Fitting an antibody to a Colletotrichum heterokaryon incompatibility protein

The surface this antibody Fv covers on its target, a heterokaryon incompatibility protein from Colletotrichum, includes a proline-rich loop, a largely polar stretch of helix, an acidic pair of residues and a hydrophobic patch.

Target sequence: MEASYEYTSLPHSRATRLIRLYSDANKDAPLGCELREVSVDEPLPPYVALSYTWNGEEPSVKLKISASAGDDPAVTRILLITPNYAAALNVLRNSELVRQHELWVDAICINQACKDEKGAQVVMMATIYKEAEDVLIWLGSEWAPKT

Starting antibody: VH: EVQLQQSGPELVKPGASVKMSCKASGYTFTYYYMHWVKQKPGQGLEWIGYIDPKTGDTKYNEKFKGKATLTSDKSSSTAYMELSSLTSEDSAVYYCARGLPFRYWGQGTLVTVSA VL: DIVMTQSPATLSVTPGDRVSLSCRASQSVSFELHWYRQKSHESPRLLIKYTNLLSSGIPSRFSGSGSGSDFTLSINSVEPEDVGVYYCQNTFGGSYTFGSGTKLEIK

Computed backbone of the complex, before any changes:
Amino acid sequence: MEASYEYTSLPHSRATRLIRLYSDANKDAPLGCELREVSVDEPLPPYVALSYTWNGEEPSVKLKISASAGDDPAVTRILLITPNYAAALNVLRNSELVRQHELWVDAICINQACKDEKGAQVVMMATIYKEAEDVLIWLGSEWAPKT
Amino acid sequence: EVQLQQSGPELVKPGASVKMSCKASGYTFTYYYMHWVKQKPGQGLEWIGYIDPKTGDTKYNEKFKGKATLTSDKSSSTAYMELSSLTSEDSAVYYCARGLPFRYWGQGTLVTVSA
Amino acid sequence: DIVMTQSPATLSVTPGDRVSLSCRASQSVSFELHWYRQKSHESPRLLIKYTNLLSSGIPSRFSGSGSGSDFTLSINSVEPEDVGVYYCQNTFGGSYTFGSGTKLEIK
Repeated sequence: MEASYEYTSLPHSRATRLIRLYSDANKDAPLGCELREVSVDEPLPPYVALSYTWNGEEPSVKLKISASAGDDPAVTRILLITPNYAAALNVLRNSELVRQHELWVDAICINQACKDEKGAQVVMMATIYKEAEDVLIWLGSEWAPKT
Repeated sequence: EVQLQQSGPELVKPGASVKMSCKASGYTFTYYYMHWVKQKPGQGLEWIGYIDPKTGDTKYNEKFKGKATLTSDKSSSTAYMELSSLTSEDSAVYYCARGLPFRYWGQGTLVTVSA
Repeated sequence: DIVMTQSPATLSVTPGDRVSLSCRASQSVSFELHWYRQKSHESPRLLIKYTNLLSSGIPSRFSGSGSGSDFTLSINSVEPEDVGVYYCQNTFGGSYTFGSGTKLEIK
């Protein structure tokens, strides 16, 4: 049973979300992740921020979001992402970098349908990138570190 | 300041076992994997395995499966490695390192296996 | 298993020289290549992470380049304190294999 993922409101303006991307030995397996809220005012787990060049695609690829405690486990929550993002995540999902780090991705970590949250998160982006362990840039067919 | 303090040197006989420790401070212990690395005298570095202190999950280099056992204790922020059935080939310095990447290393524990 | 091959095995230089140390992987490791220096009787020290990112506190004379299976560590003006053994390490696909090392000596 599949349903659209519904974001809960962030508790305050200094909060954001991080993902833990699931690995899978089957390269054709659907993408999946856990999504959780964090505050930049508290100790943060190690995370890497992902960056990409916009290419005009529409979201069309399913990303499975794992159920939170208290959710109905029979319902699979889906977030749509662009094919370019899906390709980028497929390259990373079995790397040791994502096994040992959480990720920040604006297309996933920000509720893009909520204009108030989106505005608050844009203000936060300098802090989010500053607190990341590293930043990676998707170049269309490969990831590269950003200095 | 992040520190990894390892236990002192060990002089042991062939066939015995040894358990060494790596005590972490200056960061949230469960946020980072702990890795272990072997270096025989005058030789290079060889990865042994890791433990995720949050879950207890481990991964080993195939060469060290059955030789090394990795554990950790969240309450003391300490990772442990036990080496079993020691031979002269196990004489080395053993490092713990916080990953990934391996930014912080312990000072090393010297293990000498002699008859 | 991914084999990491470093060359040369030993490099003798004069302070101020620019040097390049080579690391080759037996298959692509993407960008997941790191460099360490180990001084005599010390723990290894991370210099470069993820191909070209300078680790905190490392002098800017160190740089990394390359991709896939062919990587280079450069020191643009060697100082006496740079003496030691340099190791590359891949972390691709659950491999944590180190290279055999390059010993840097001062003449």

Numbering runs sequentially along each chain. Antibody residues are marked heavy or light, and all others belong to the target. Structures and binding changes alike come from a model's predictions, not from measurements.

What does heavy Y33F do in CDR-H1? This mutant comes out ahead in the prediction and becomes the best design so far. Either ring rests against target Q100, so the hydroxyl appears dispensable. A hydrogen bond from the heavy L100 backbone to Q100 disappears, and the contacts leave the gain unexplained.

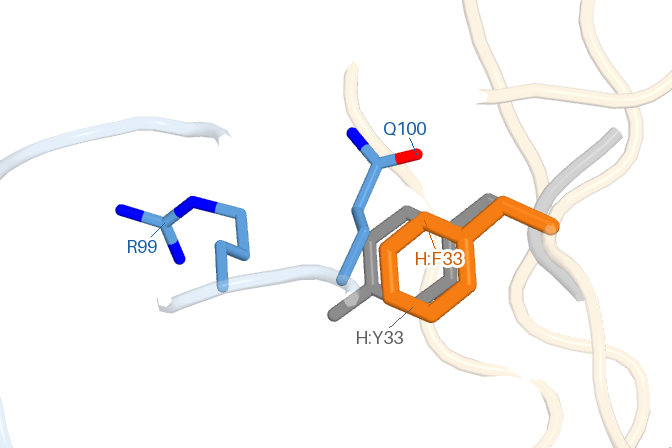
Heavy Y33F beside R99 and Q100, with the old side chain gray, the new one orange and target residues blue. Dashes in these pictures mark polar contacts in a single prediction; the discussion ignores those that don't recur across predictions.

How does heavy L100Q fare in CDR-H3? It is predicted to destabilize the complex greatly. Leucine lies against target E96 and Q100, with a backbone hydrogen bond to H101, while glutamine keeps only the Q100 contact. A polar amide probably replaces this nonpolar packing poorly.

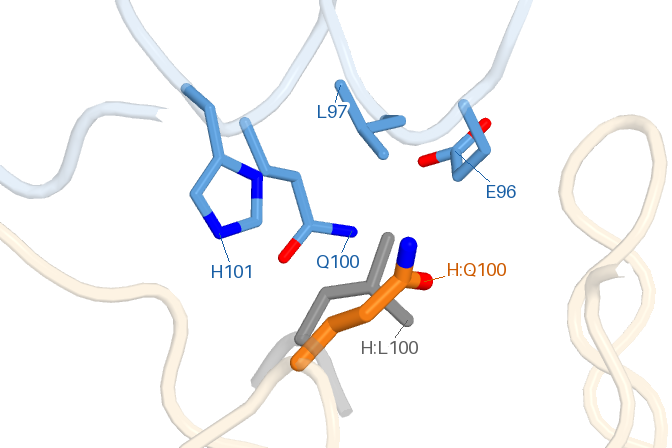
Heavy L100Q with target E96, L97, Q100 and H101.

What happens with light L53N/T91K, in CDR-L2 and CDR-L3? The pair comes out behind in the prediction. Asparagine trades leucine's contacts with target D134, P145 and T147 for contact with K146 and a hydrogen bond to the V135 backbone. Lysine forms a salt bridge with E96 but approaches the positive R99, which may offset that attraction. Heavy H35 also loses its hydrogen bond to Q100.

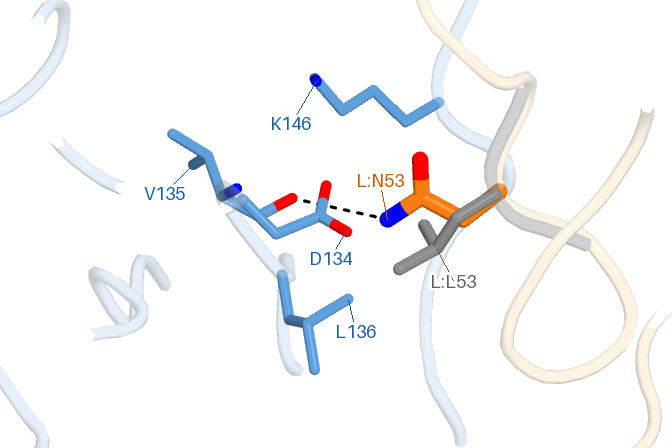
Light L53N with target D134, V135, L136 and K146, the old binder overlaid on the new pose.

And heavy F33N? The prediction puts it far behind. Asparagine still touches target Q100, but heavy H35 loses its bond there and heavy Y31 lets go of P43. The ring may help seat these neighbors.

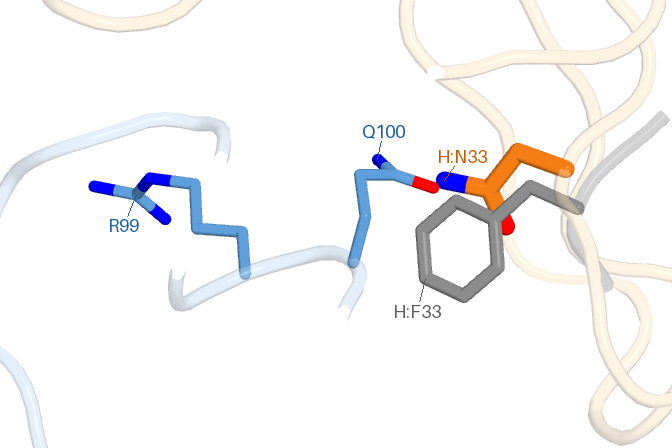
Heavy F33N near target R99 and Q100.

What follows from heavy Y31D/F33Y? Together they are predicted to destabilize the complex. Heavy Y31 spans the target loop from P43 to P46, whereas aspartate reaches only P46. Aromatic rings suit proline surfaces, so this loss plausibly matters, although the second mutation also undoes the earlier gain.

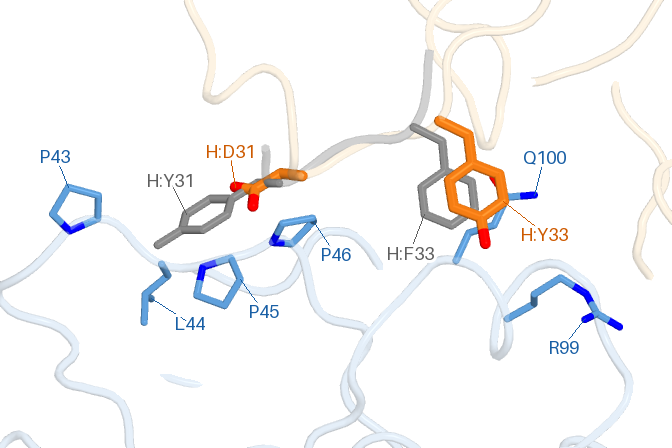
Heavy Y31D/F33Y with target P43 to P46, R99 and Q100.

What does light T91K do alone? It falls far behind in the prediction. Threonine only grazes target E96, and the mutant cannot be placed reliably, so its contacts are unknown. Both mutants carrying this lysine lose ground, suggesting that a long, positive side chain fits poorly here.

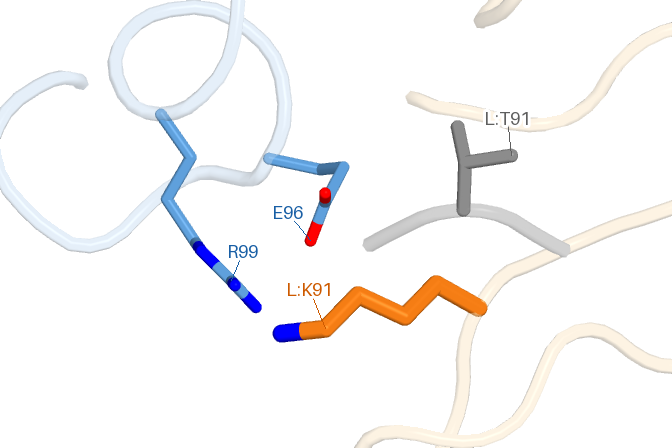
Light T91K near target E96 and R99.

How about heavy L100V with light Y96R, in CDR-L3? This combination is predicted to destabilize the complex severely. It removes a leucine and a hydrogen-bonding tyrosine that both meet target E96 and Q100. The new structure is too uncertain to interpret, and neither mutation can be blamed alone.

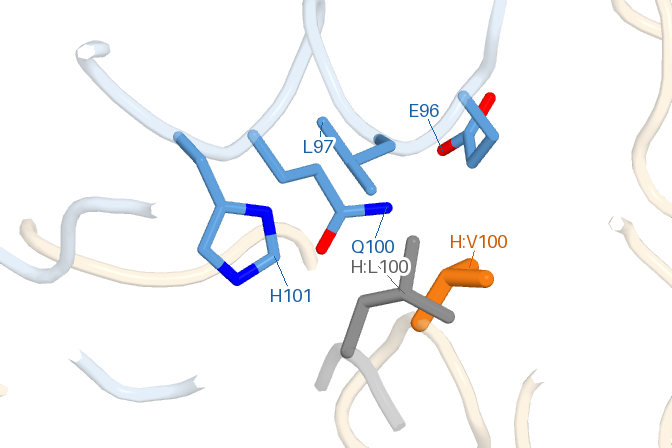
Heavy L100V with target E96, L97, Q100 and H101.

Where does heavy T28I with light Y96F land? It comes out ahead in the prediction, and both mutations are carried forward. In CDR-H1, isoleucine settles against target P43, which threonine hardly reaches. Phenylalanine stays against E96 but gives up tyrosine's hydrogen bonds to E96 and Q100. Meanwhile E96 gains a hydrogen bond from heavy Y50 and a salt bridge from heavy K59. The added packing, the new polar partners or both could account for the gain.

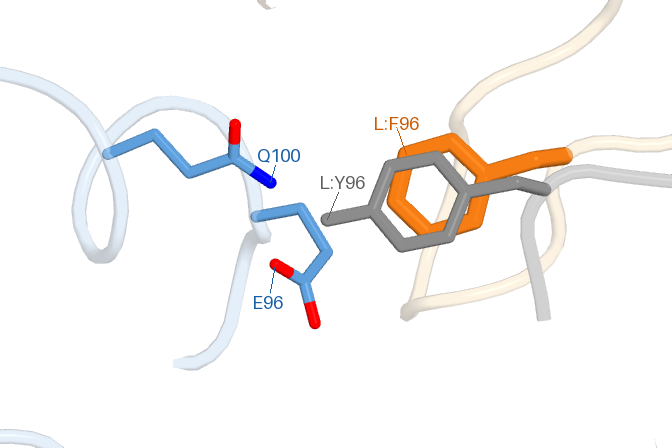
Light Y96F beside target E96 and Q100.

What comes of heavy F33P with light F96Y? The mutant ends up far behind in the prediction. Tyrosine regains its bonds, but proline scarcely reaches target Q100, where phenylalanine covers both R99 and Q100. Heavy H35 and heavy Y50 lose their hydrogen bonds to the helix, suggesting a poorer overall fit.

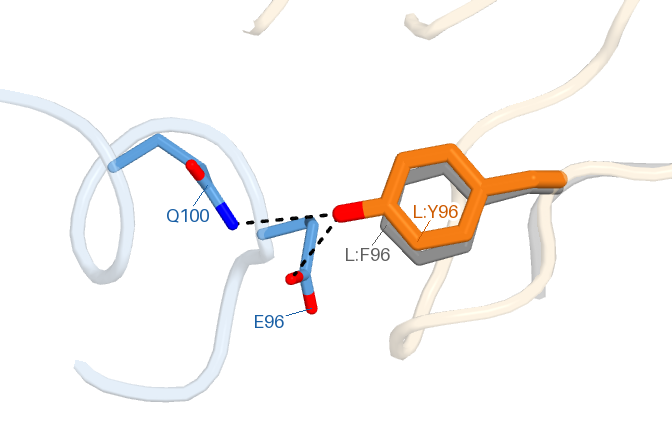
Light F96Y beside target E96 and Q100.

What is the effect of heavy D57K with light N52R? The prediction is essentially level, and neither is kept. The heavy position, in CDR-H2, makes no lasting target contact with either side chain. In CDR-L2, arginine turns a glancing contact with target P145 into packing and a hydrogen bond to its backbone, without evident net benefit.

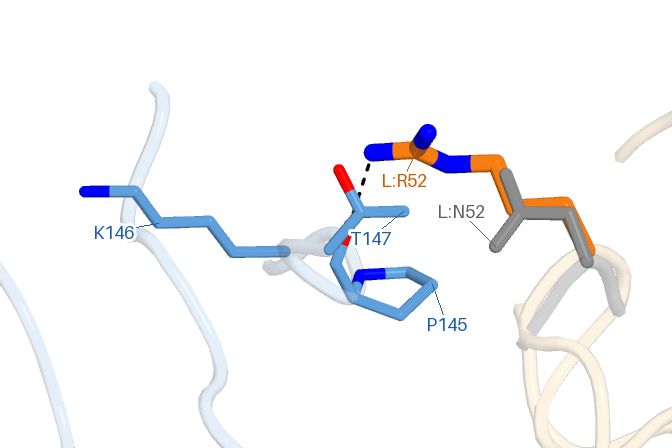
Light N52R with target P145, K146 and T147.

How does heavy F33R with light L53M perform? It is predicted to destabilize the complex substantially. Arginine forms a salt bridge with target E96 but leaves R99, and methionine touches D134 and P145 instead of P145 and T147. Heavy H35 and heavy Y50 again lose their bonds, which may outweigh the new charge pair.

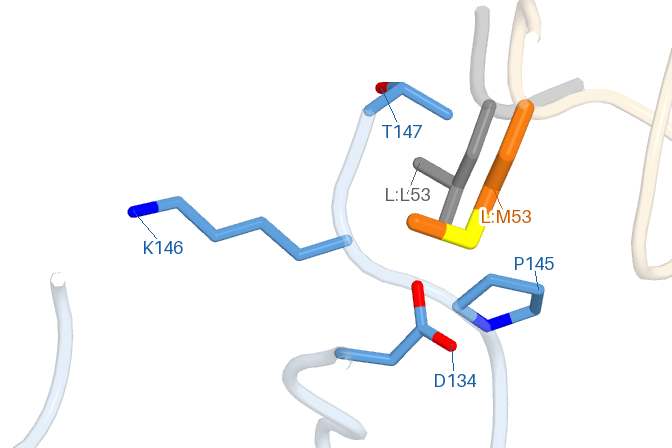
Light L53M with target D134, P145, K146 and T147.

What about heavy F33N with light F96G? The prediction places it far behind the best design so far. Asparagine keeps target Q100 but not R99, and glycine has no side chain to meet E96. Light E32 picks up contacts with S95 and E96, apparently too little to replace the rings and the lost bonds from heavy H35 and heavy Y50.

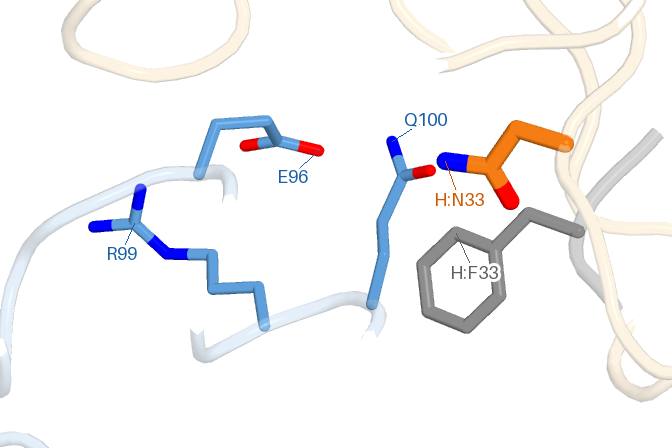
Heavy F33N with target E96, R99 and Q100.

What changes with heavy L100T and light F31V? This mutant comes out behind in the prediction. Threonine hydrogen-bonds to target Q100 but lacks leucine's contact with E96. In CDR-L1, phenylalanine spreads across L97, L136, W143 and P145, while valine reaches only A144 and P145. Reduced nonpolar coverage at either site is a likely cause.

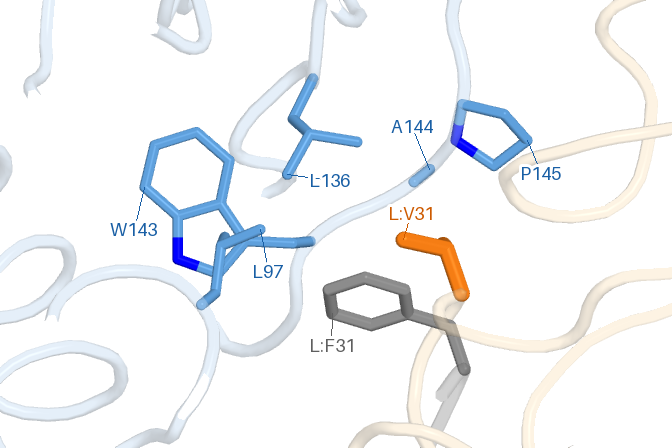
Light F31V with target L97, L136, W143, A144 and P145.

And light L53H/G94P? The pair is predicted to stabilize the complex and is kept. Histidine exchanges leucine's contacts with target P145 and T147 for packing and a hydrogen bond at the acidic D134. In CDR-L3, glycine only brushes E96 and proline makes no lasting contact, though it may stiffen the loop. Target E133 loses its bond to heavy Y32 but gains contact with heavy P101 and a salt bridge with light K49. The two mutations' contributions cannot be separated.

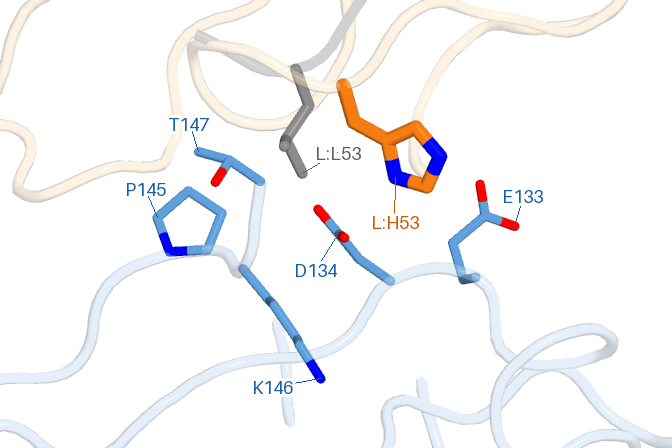
Light L53H with target E133, D134, P145, K146 and T147.

The best design overall carries heavy T28I/Y33F and light L53H/G94P/Y96F. It comes out far ahead of the start in the prediction, with a confidently modelled interface.

Final antibody: VH: EVQLQQSGPELVKPGASVKMSCKASGYIFTYYFMHWVKQKPGQGLEWIGYIDPKTGDTKYNEKFKGKATLTSDKSSSTAYMELSSLTSEDSAVYYCARGLPFRYWGQGTLVTVSA VL: DIVMTQSPATLSVTPGDRVSLSCRASQSVSFELHWYRQKSHESPRLLIKYTNHLSSGIPSRFSGSGSGSDFTLSINSVEPEDVGVYYCQNTFGPSFTFGSGTKLEIK

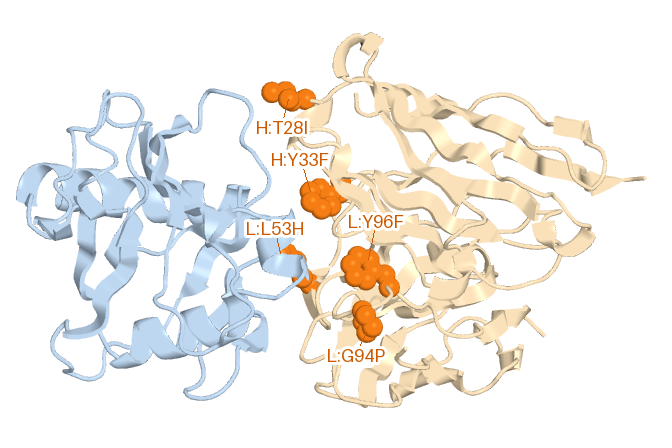
The final complex, target pale blue and binder pale orange, with changed side chains as orange spheres.

At the target helix, the predictions favor phenylalanine at heavy 33 and leucine at heavy 100, alongside light F96. Polar partners surround them: heavy H35 for target Q100, and heavy Y50 and heavy K59 for E96. Broad rings appear to suit the flanks, with heavy Y31 beside heavy I28 on the proline-rich loop and light F31 on the hydrophobic patch. Light K49 and light H53 complement the acidic E133 and D134. Of the retained mutations, only heavy Y33F is tested alone.

The predictions disfavor small or charged replacements for these rings, glutamine at heavy 100 and lysine at light 91. They favor preserving the packing and hydrogen bonds around target E96 and Q100 over adding a salt bridge at their expense.